# Designing a minibinder against a heavy metal-responsive transcriptional regulator

The target was a heavy metal-responsive transcriptional regulator from a Chthoniobacterales bacterium.

Target sequence: MRRSETIRRESDADRGGGRARHVRGKNFPRAGRDVDSGGCVKPKPLLIGQLAASAGIKSDSVRFYERCGLLPKPQRSAAGYRVYDGAAVSRLRFIKRAQSLGFSLDEVRRILSLQGQGKATCQSVLAIAAATLHETEVKLRELQKFRDSLAENVKRWERLPARRRCAAEFCGLIESSS

Starting binder: MRAALKKLARLAYTKSMRSNVEAYLKIADNDGDDDDDDGGFTDAAFMRFLFENYPDEVRFILSQ

Modelled complex:
């Protein structure tokens, strides 16, 4: 077995600016190499731009989720910058996906709480999705009722003689409707 | 920008978008936090978030 590279040199595409090193691929980026310290958080501290890129979102989204309480407050570097770790990447990817599927912030918060306790979350997720589908179906039905009522009124108003339309104090179409 | 966000909060039909807009407006009314040292999270930044994540709904509502 040649451990030729399981440890690469991380292309570190991020230098300068404080990009530390490396994120890519799935939730387990990589290759355990020098997993050394770049700050107080091991092994791969991330600044907010690196976190956002690793999670496939923009930095603005990271700040929004943090202010909403979905992401724990990060530690700060000695220079005062927010510093994150790989658990934050996984959490943000989950948040983005859950929200794209229609879960509210409170629902996402509940799911993350269950996951943090090591509990099976899929039954809870399915129950939330089913309730959301039902709620959506109810709203769709109410909107369809309104559309149908409006369509019927428009048909009736189009048949109303012009003389009746204009005889009322405000608008004969509305005043003659009950 | 804030008037558009209030319109979105009133007319949003996707639960997650409405939840996000309502949460943002509550935060924006309470103002910043010192952990946003670059000037905080602005209405413009949040509008970009909404266009990226809910493009069709935002465009539909704001076109009304």
């Amino acid at each position: 077995m040649r451990r030729s590279e399981t440890i690469r040199r991380e292309s570190d595409a991020d230098r300068g600016g404080g990009r530390a090193r490396h994120v890519r691929g799935k939730n387990f980026p990589r290759a355990g190499r020098d997993v050394d310290s770049g700050g107080c958080v091991k092994p791969k501290p991330l600044l907010i731009g690196q976190l956002a890129a690793s999670a496939g979102i923009k930095s603005d989204s990271v700040r929004f989720y943090e202010r909403c309480g979905l992401l724990p407050k990060p530690q700060r570097s000695a220079a005062g910058y927010r510093v994150y770790d790989g658990a934050a990447v996984s959490r943000l990817r989950f948040i983005k996906r859950a929200q794209s599927l229609g879960f509210s912030l409170d629902e996402v918060r509940r799911i993350l709480s269950l996951q943090g306790q090591g509990k099976a979350t899929c039954q809870s997720v399915l129950a939330i999705a089913a309730a959301t589908l039902h709620e959506t179906e109810v709203k769709l039905r109410e909107l369809q009722k309104f559309r149908d009522s409006l369509a019927e009124n428009v048909k009736r108003w189009e048949r109303l003689p012009a003389r009746r339309r204009c005889a009322a104090e405000f608008c004969g179409l509305i005043e003659s409707s009950s | 920008m804030r008037a558009a966000l209030k319109k979105l909060a009133r007319l949003a039909y996707t639960k997650s978008m409405r939840s996000n807009v309502e949460a943002y407006l509550k935060i924006a009314d309470n103002d910043g936090d010192d952990d946003d040292d670059d000037g905080g999270f602005t209405d413009a930044a949040f509008m970009r978030f909404l266009f990226e994540n809910y493009p069709d709904e935002v465009r539909f509502i704001l076109s009304q």

All structures and outcomes here were computed, so they are plausible predictions that have not been checked by measurement.

## 1. K15N, Y24D and F49P

Together, K15N, Y24D and F49P were expected to hurt badly, so the starting design remained the running best. On binder helix 2, Lys15 had formed a salt bridge with target Glu107 and a hydrogen bond to Thr132, while Tyr24 had grazed target Phe64. On helix 3, Phe49 had rested against target Ser61, Phe64 and Tyr65.

The variant could not be placed reliably. Lost charge pairing, lost aromatic packing and a proline inside a helix were all plausible causes, but could not be separated.

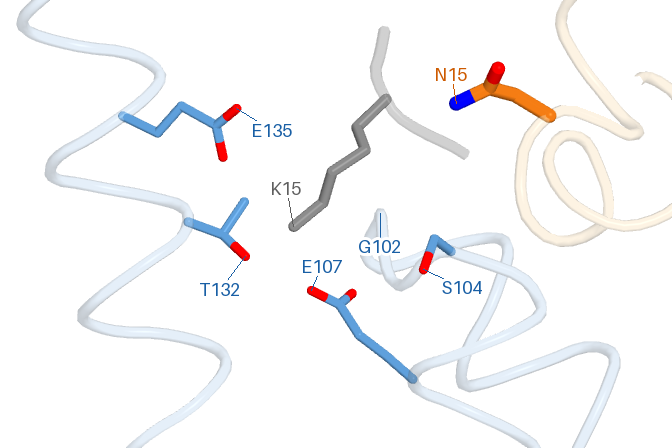
K15N on the earlier pose, with the old side chain gray, the new one orange and target residues, including Ser104, Glu107 and Thr132, blue. Here and below, any dashes link polar atoms that lie close in one sampled model; some don't hold up in repeat predictions, and the text doesn't count them.

## 2. D33N

D33N was expected to make little difference and was not kept. Binder Asp33, in the acidic loop, had only brushed target Arg67, and asparagine made no lasting contact. That particular charge apparently contributed little.

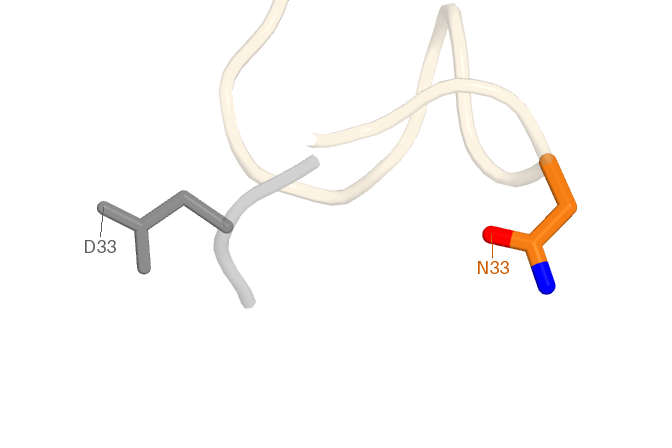
D33N, with the old binder laid onto the new pose and no target residue near enough to show.

## 3. S16L

On its own, S16L was expected to hurt severely, and it was dropped. Ser16, on binder helix 2, had hydrogen-bonded to the backbone of target Gln99 and nestled against Gly102. With leucine, no dependable binding pose emerged. A small hydroxyl suits such a close approach to backbone, whereas leucine cannot make that bond and probably needed too much room.

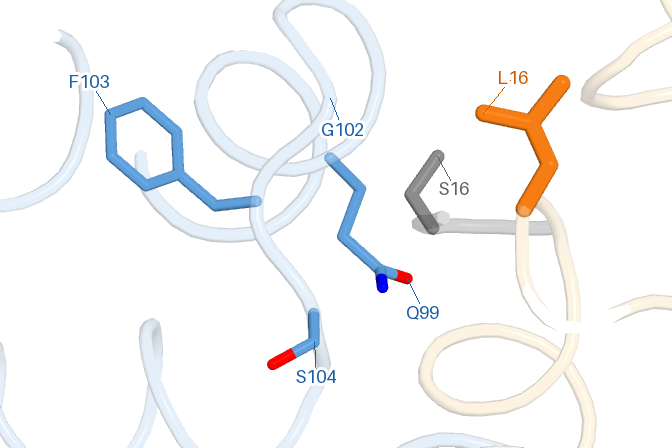
S16L on the earlier pose, beside target Gln99, Gly102, Phe103 and Ser104.

## 4. S16I, R18E and F46I

The combination of S16I, R18E and F46I was expected to hurt greatly and was discarded. Its placement was uncertain. Reversing binder Arg18 could in principle have relieved repulsion from target Lys139. However, the binder also lost the Ser16 hydroxyl and the Phe46 ring that had met target Phe64, so any benefit may have been masked.

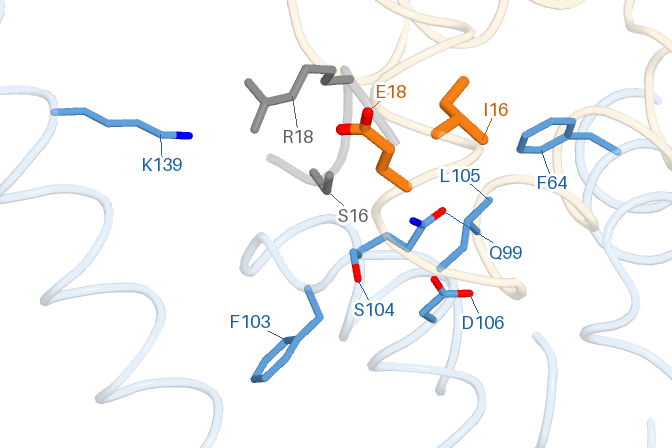
S16I and R18E on the earlier pose, with target residues including Gln99, Ser104 and Lys139.

## 5. F46E

F46E was expected to do major harm, leaving the running best unchanged. Phe46, on binder helix 3, had leaned on target Phe64, and the glutamate variant had no convincing pose. Burying a carboxylate against a hydrophobic ring is costly, which probably compounded the loss of a well-fitting phenylalanine.

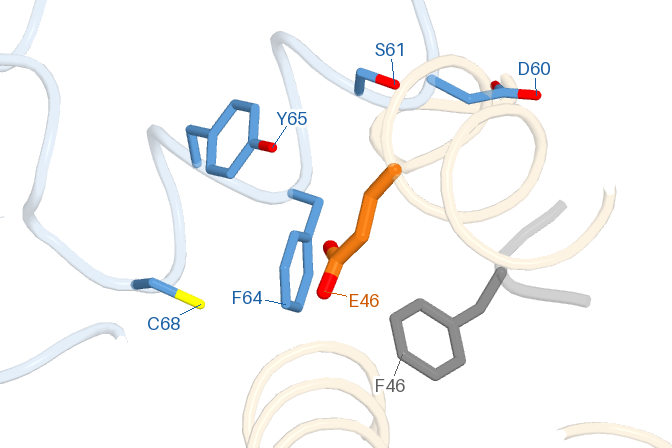
F46E on the earlier pose, near target Asp60, Ser61, Phe64, Tyr65 and Cys68.

## 6. R18K

No real change was expected from R18K, which was not retained. Arg18, on binder helix 2, had sat near the similarly charged target Lys139. Lysine kept the positive charge but had no stable partner, suggesting a peripheral position.

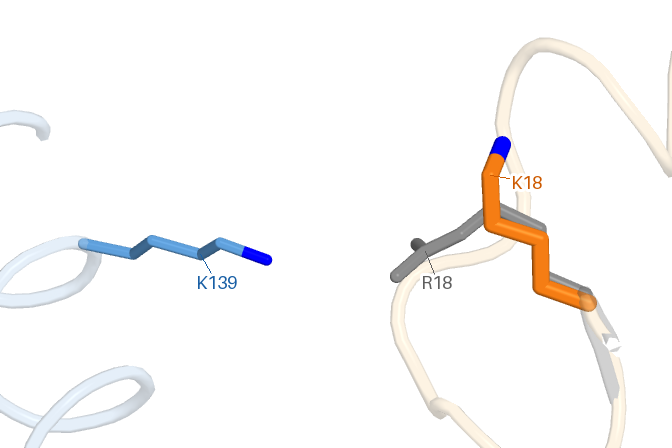
R18K with target Lys139.

## 7. D36P

D36P was expected to be neutral and was left behind. Binder Asp36 had paired with target Arg82, whereas proline made no persistent contact. Its loop neighbors Asp35 and Asp37 gained salt bridges to target Arg76, so the acidic loop may have compensated by using other partners.

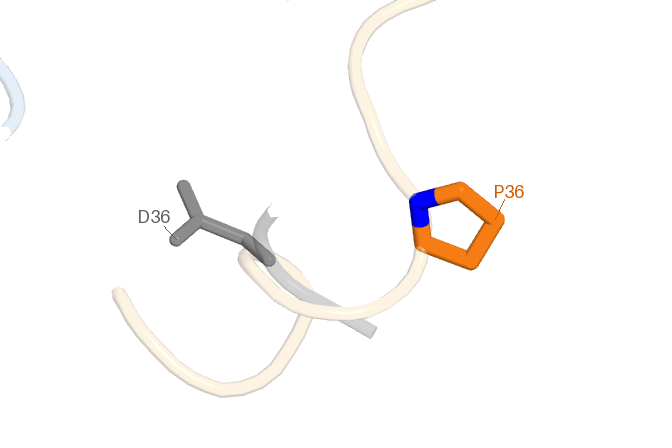
D36P, with the old binder laid onto the new pose and no target residue within drawing range.

## 8. N20H

N20H was expected to help, and this variant became the running best. Asn20, on binder helix 2, had touched target Phe64 and hydrogen-bonded to Gln99. Histidine lay against target Phe64, Tyr65, Gln99 and Leu105, with its hydrogen bond going to Tyr65. A polar ring may have suited this mixed surface better than an amide, although its extra contacts were not necessarily the cause.

Elsewhere, binder Ser16 gained a hydrogen bond to the backbone of target Phe103. Binder Lys15 and Asn53 also settled against target Glu107 and Gln99, respectively, and binder Arg18 was no longer close to target Lys139.

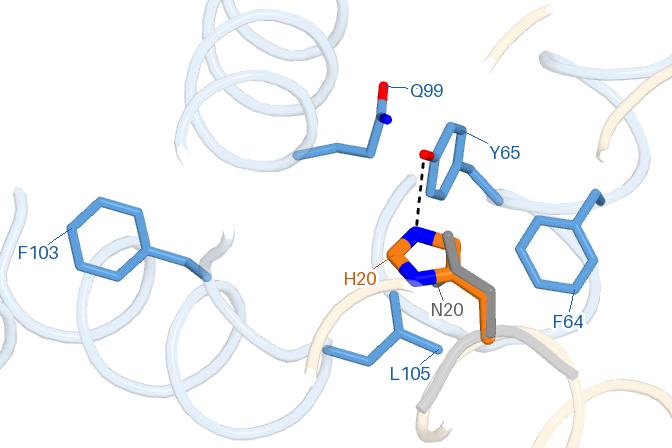
N20H among target Phe64, Tyr65, Gln99, Phe103 and Leu105.

## 9. K15Y

The K15Y swap was expected to hurt and was rejected. Binder Lys15 had stretched along target Ser104, Glu107 and Thr132, pairing with the glutamate and hydrogen-bonding to the threonine. The tyrosine variant had no trustworthy pose. A rigid, neutral ring was probably a poor substitute for a flexible positive side chain here.

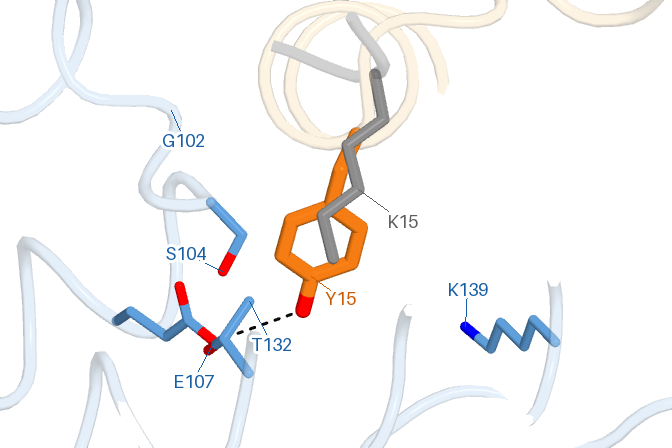
K15Y with target residues including Ser104, Glu107 and Thr132.

## 10. G32N

G32N was expected neither to help nor to hurt, so glycine stayed. Neither residue at this binder loop position engaged the target steadily. Farther away, binder Glu52 exchanged its salt bridge to target Lys58 for simple packing, at no evident cost.

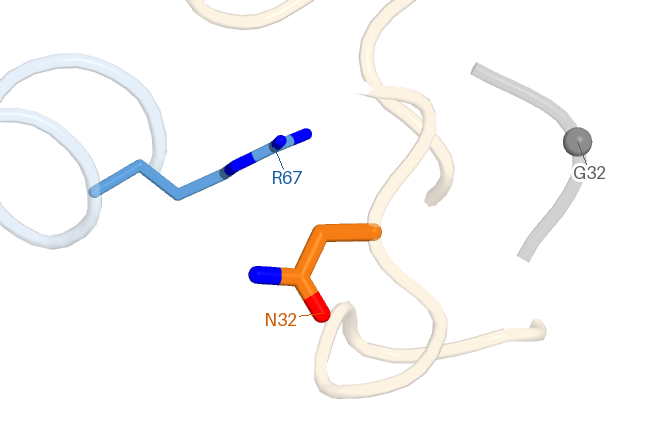
G32N and target Arg67, with the old binder laid onto the new pose.

## 11. G40P, F41I and R48E

Made together, G40P, F41I and R48E were expected to help greatly, and all three joined N20H in the running best. In the binder loop, Gly40 had skimmed target Asp60 and Arg63, while proline skimmed only Arg63. Binder Phe41 had contacted target Asp60 and Phe64, whereas isoleucine lay against Arg63, Phe64 and Arg67. On binder helix 3, Arg48 had formed a salt bridge with target Asp60, and glutamate paired with Lys58 instead. Binder Ser19 also gained packing against target Leu105.

Proline may have stiffened the loop, isoleucine may have fitted the nonpolar stems of the arginines, and glutamate may have found a better charge partner. No variant isolated these swaps, so the credit belonged to the set.

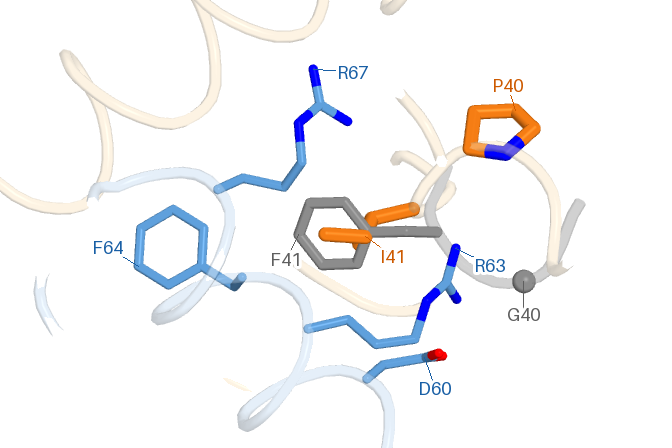
F41I and G40P beside target Asp60, Arg63, Phe64 and Arg67.

## 12. H20Y, I41E and F49A

H20Y, I41E and F49A were jointly expected to hurt a great deal and were not adopted. Binder Tyr20 still met target Phe64 and Gln99, but lacked histidine's contacts with Tyr65 and Leu105. Binder Glu41 left the patch around target Phe64 and lay against Asp60, a like charge. Binder Ala49 scarcely reached target Ser61 and no longer met Tyr65.

Contacts from binder Lys15, Ser19 and Asn53 were lost too. The broad loss of packing was a likely explanation, though each swap's share was unknown.

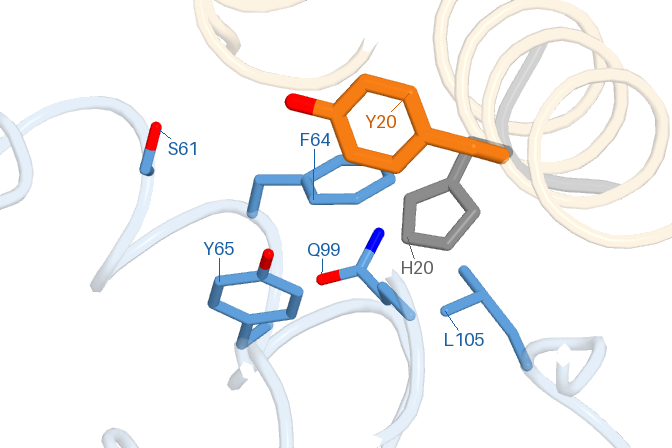
H20Y with target Ser61, Phe64, Tyr65, Gln99 and Leu105.

## 13. Y54F

Y54F was expected to hurt, so tyrosine stayed. Binder Tyr54, in the loop after helix 3, had both touched and hydrogen-bonded to target Gln99. Phenylalanine kept only the packing, and binder His20 lost its hold on target Tyr65. New contacts, including a hydrogen bond from binder Asn53 to target Gln99, apparently did not make up for the missing hydroxyl.

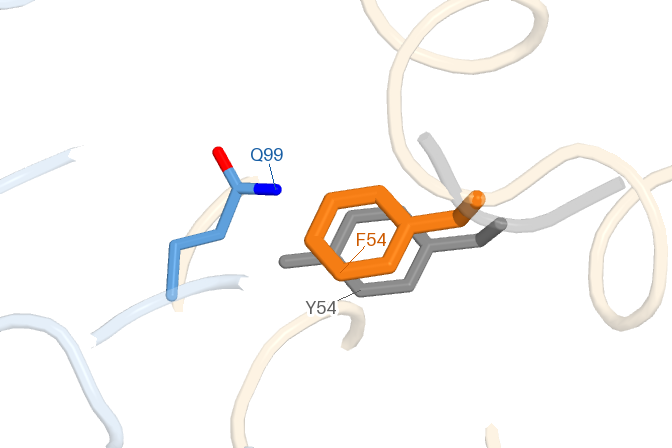
Y54F beside target Gln99.

## 14. F46W

A large setback was expected from F46W, and it was discarded. Like phenylalanine, tryptophan at binder position 46 rested on target Phe64, so the contacts did not explain the result. The larger ring may have crowded the interface or the binder's own core.

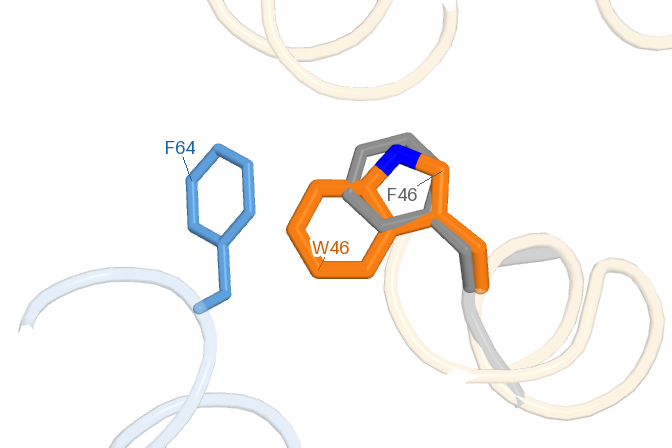
F46W against target Phe64.

## 15. I27V, D37T and Y54A

The variant carrying I27V, D37T and Y54A was expected to hurt severely and went no further. Ile27, on binder helix 2, had contacted target Phe64 and Arg67. Binder Asp37 had only grazed target Arg76, and binder Tyr54 had held target Gln99. No reliable pose remained. Given Y54F, removing the tyrosine probably contributed, and shortening Ile27 may have added to the damage.

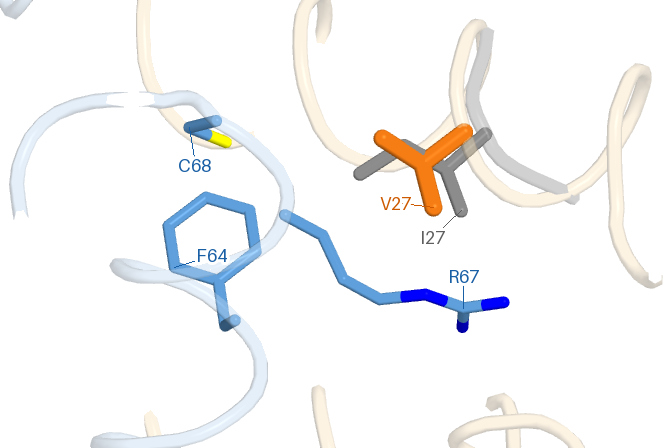
I27V near target Phe64, Arg67 and Cys68.

## 16. H20S

H20S was expected to change little, and histidine was retained. Binder Ser20 gave up the ring's packing and its bond to target Tyr65, hydrogen-bonding to Gln99 instead. Target Phe64 lost contact with binder Ala23 but regained it with binder Phe49. That adjustment may have compensated. In this background, at least, histidine's broad contacts appeared dispensable.

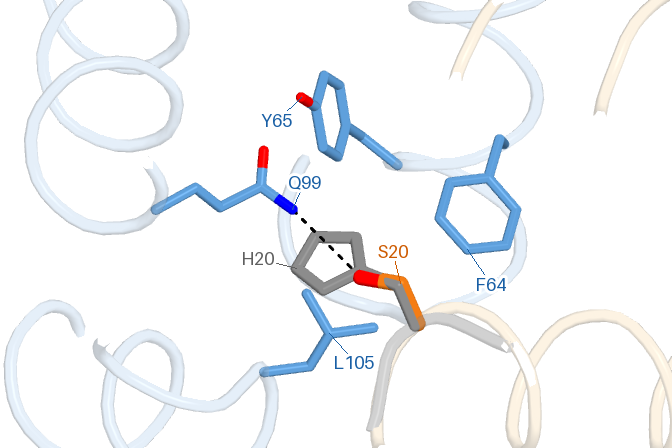
H20S among target Phe64, Tyr65, Gln99 and Leu105.

## 17. A23I, D34F and P40Y

As a group, A23I, D34F and P40Y were expected to hurt badly and were dropped. On binder helix 2, Ile23 kept alanine's contact with target Phe64 and also reached Leu105. In the loop, binder Phe34 lost aspartate's faint contact with target Arg67, while binder Tyr40, like proline, only brushed target Arg63.

Binder Ser19 stopped packing against target Leu105, and the backbone of binder Gly39 lost its hydrogen bond to target Arg63. The added bulk may have displaced these neighbors, but no single swap could be blamed.

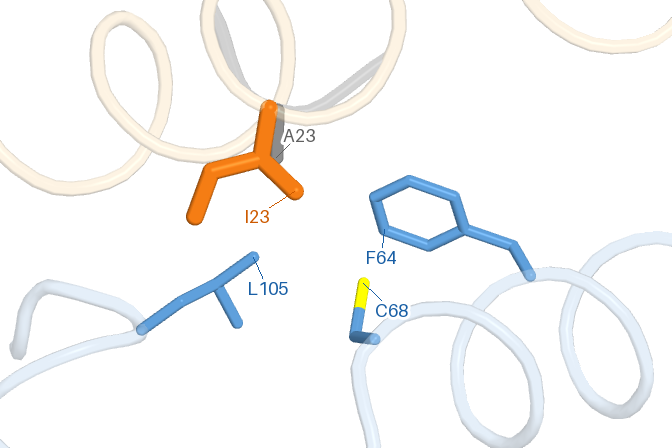
A23I with target Phe64, Cys68 and Leu105.

## 18. P40F

P40F was expected to hurt, so the running best kept proline. Binder Pro40 had hardly touched target Arg63, whereas phenylalanine lay against Phe64 and Arg67. Meanwhile, binder Glu52 lost its salt bridge to target Lys58, and binder Asn53 lost its hydrogen bond to target Lys96. Accommodating the ring may have shifted the binder at the expense of helix 3.

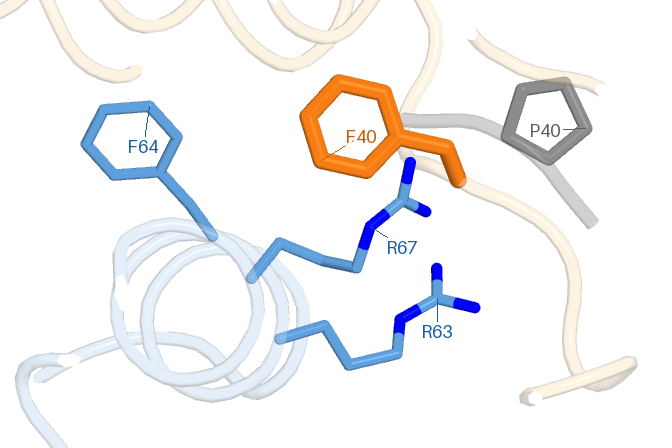
P40F beside target Arg63, Phe64 and Arg67.

## The overall best design and what the target wants

The overall best was variant 11, carrying N20H, G40P, F41I and R48E. Together these swaps were expected to help greatly relative to the start, and the interface was predicted with confidence.

Final binder: MRAALKKLARLAYTKSMRSHVEAYLKIADNDGDDDDDDGPITDAAFMEFLFENYPDEVRFILSQ

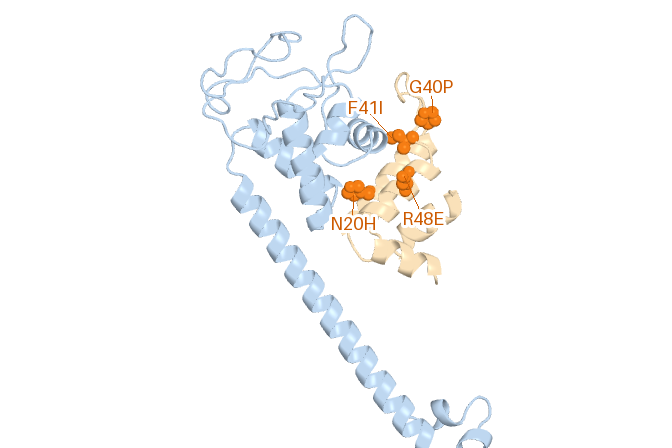
The whole final complex, with the target pale blue, the binder pale orange and side chains that differ from the start as orange spheres.

The predictions favored a closely fitted hydrophobic cluster around target Phe64, built from binder Ala23, Ile27, Ile41 and Phe46, with binder Phe49 covering target Ser61 and Tyr65. Position 46 favored phenylalanine over both an acid and a larger ring.

Around that cluster, they favored specific polar partners on the binder: a positive Lys15 for target Glu107, small hydroxyls at Ser16 and Ser19 for the target backbone between Gln99 and Leu105, and Tyr54 for target Gln99. Binder position 20 accepted either histidine or serine as a hydrogen-bonding side chain. The preferred design also set its Glu48 and Glu52 against target Lys58 and its acidic loop near the target's arginines, although Asp33 and Asp36 were individually replaceable.

The predictions argued against putting bulk at binder position 16, placing aromatic rings at 15 or 40, and removing the Tyr54 hydroxyl. Acid at 41 and loss of the Phe49 ring also looked unfavorable, though only combined swaps tested them. Overall, the predictions favored preserving the hydrophobic fit and its surrounding polar bonds over adding contacts with larger side chains.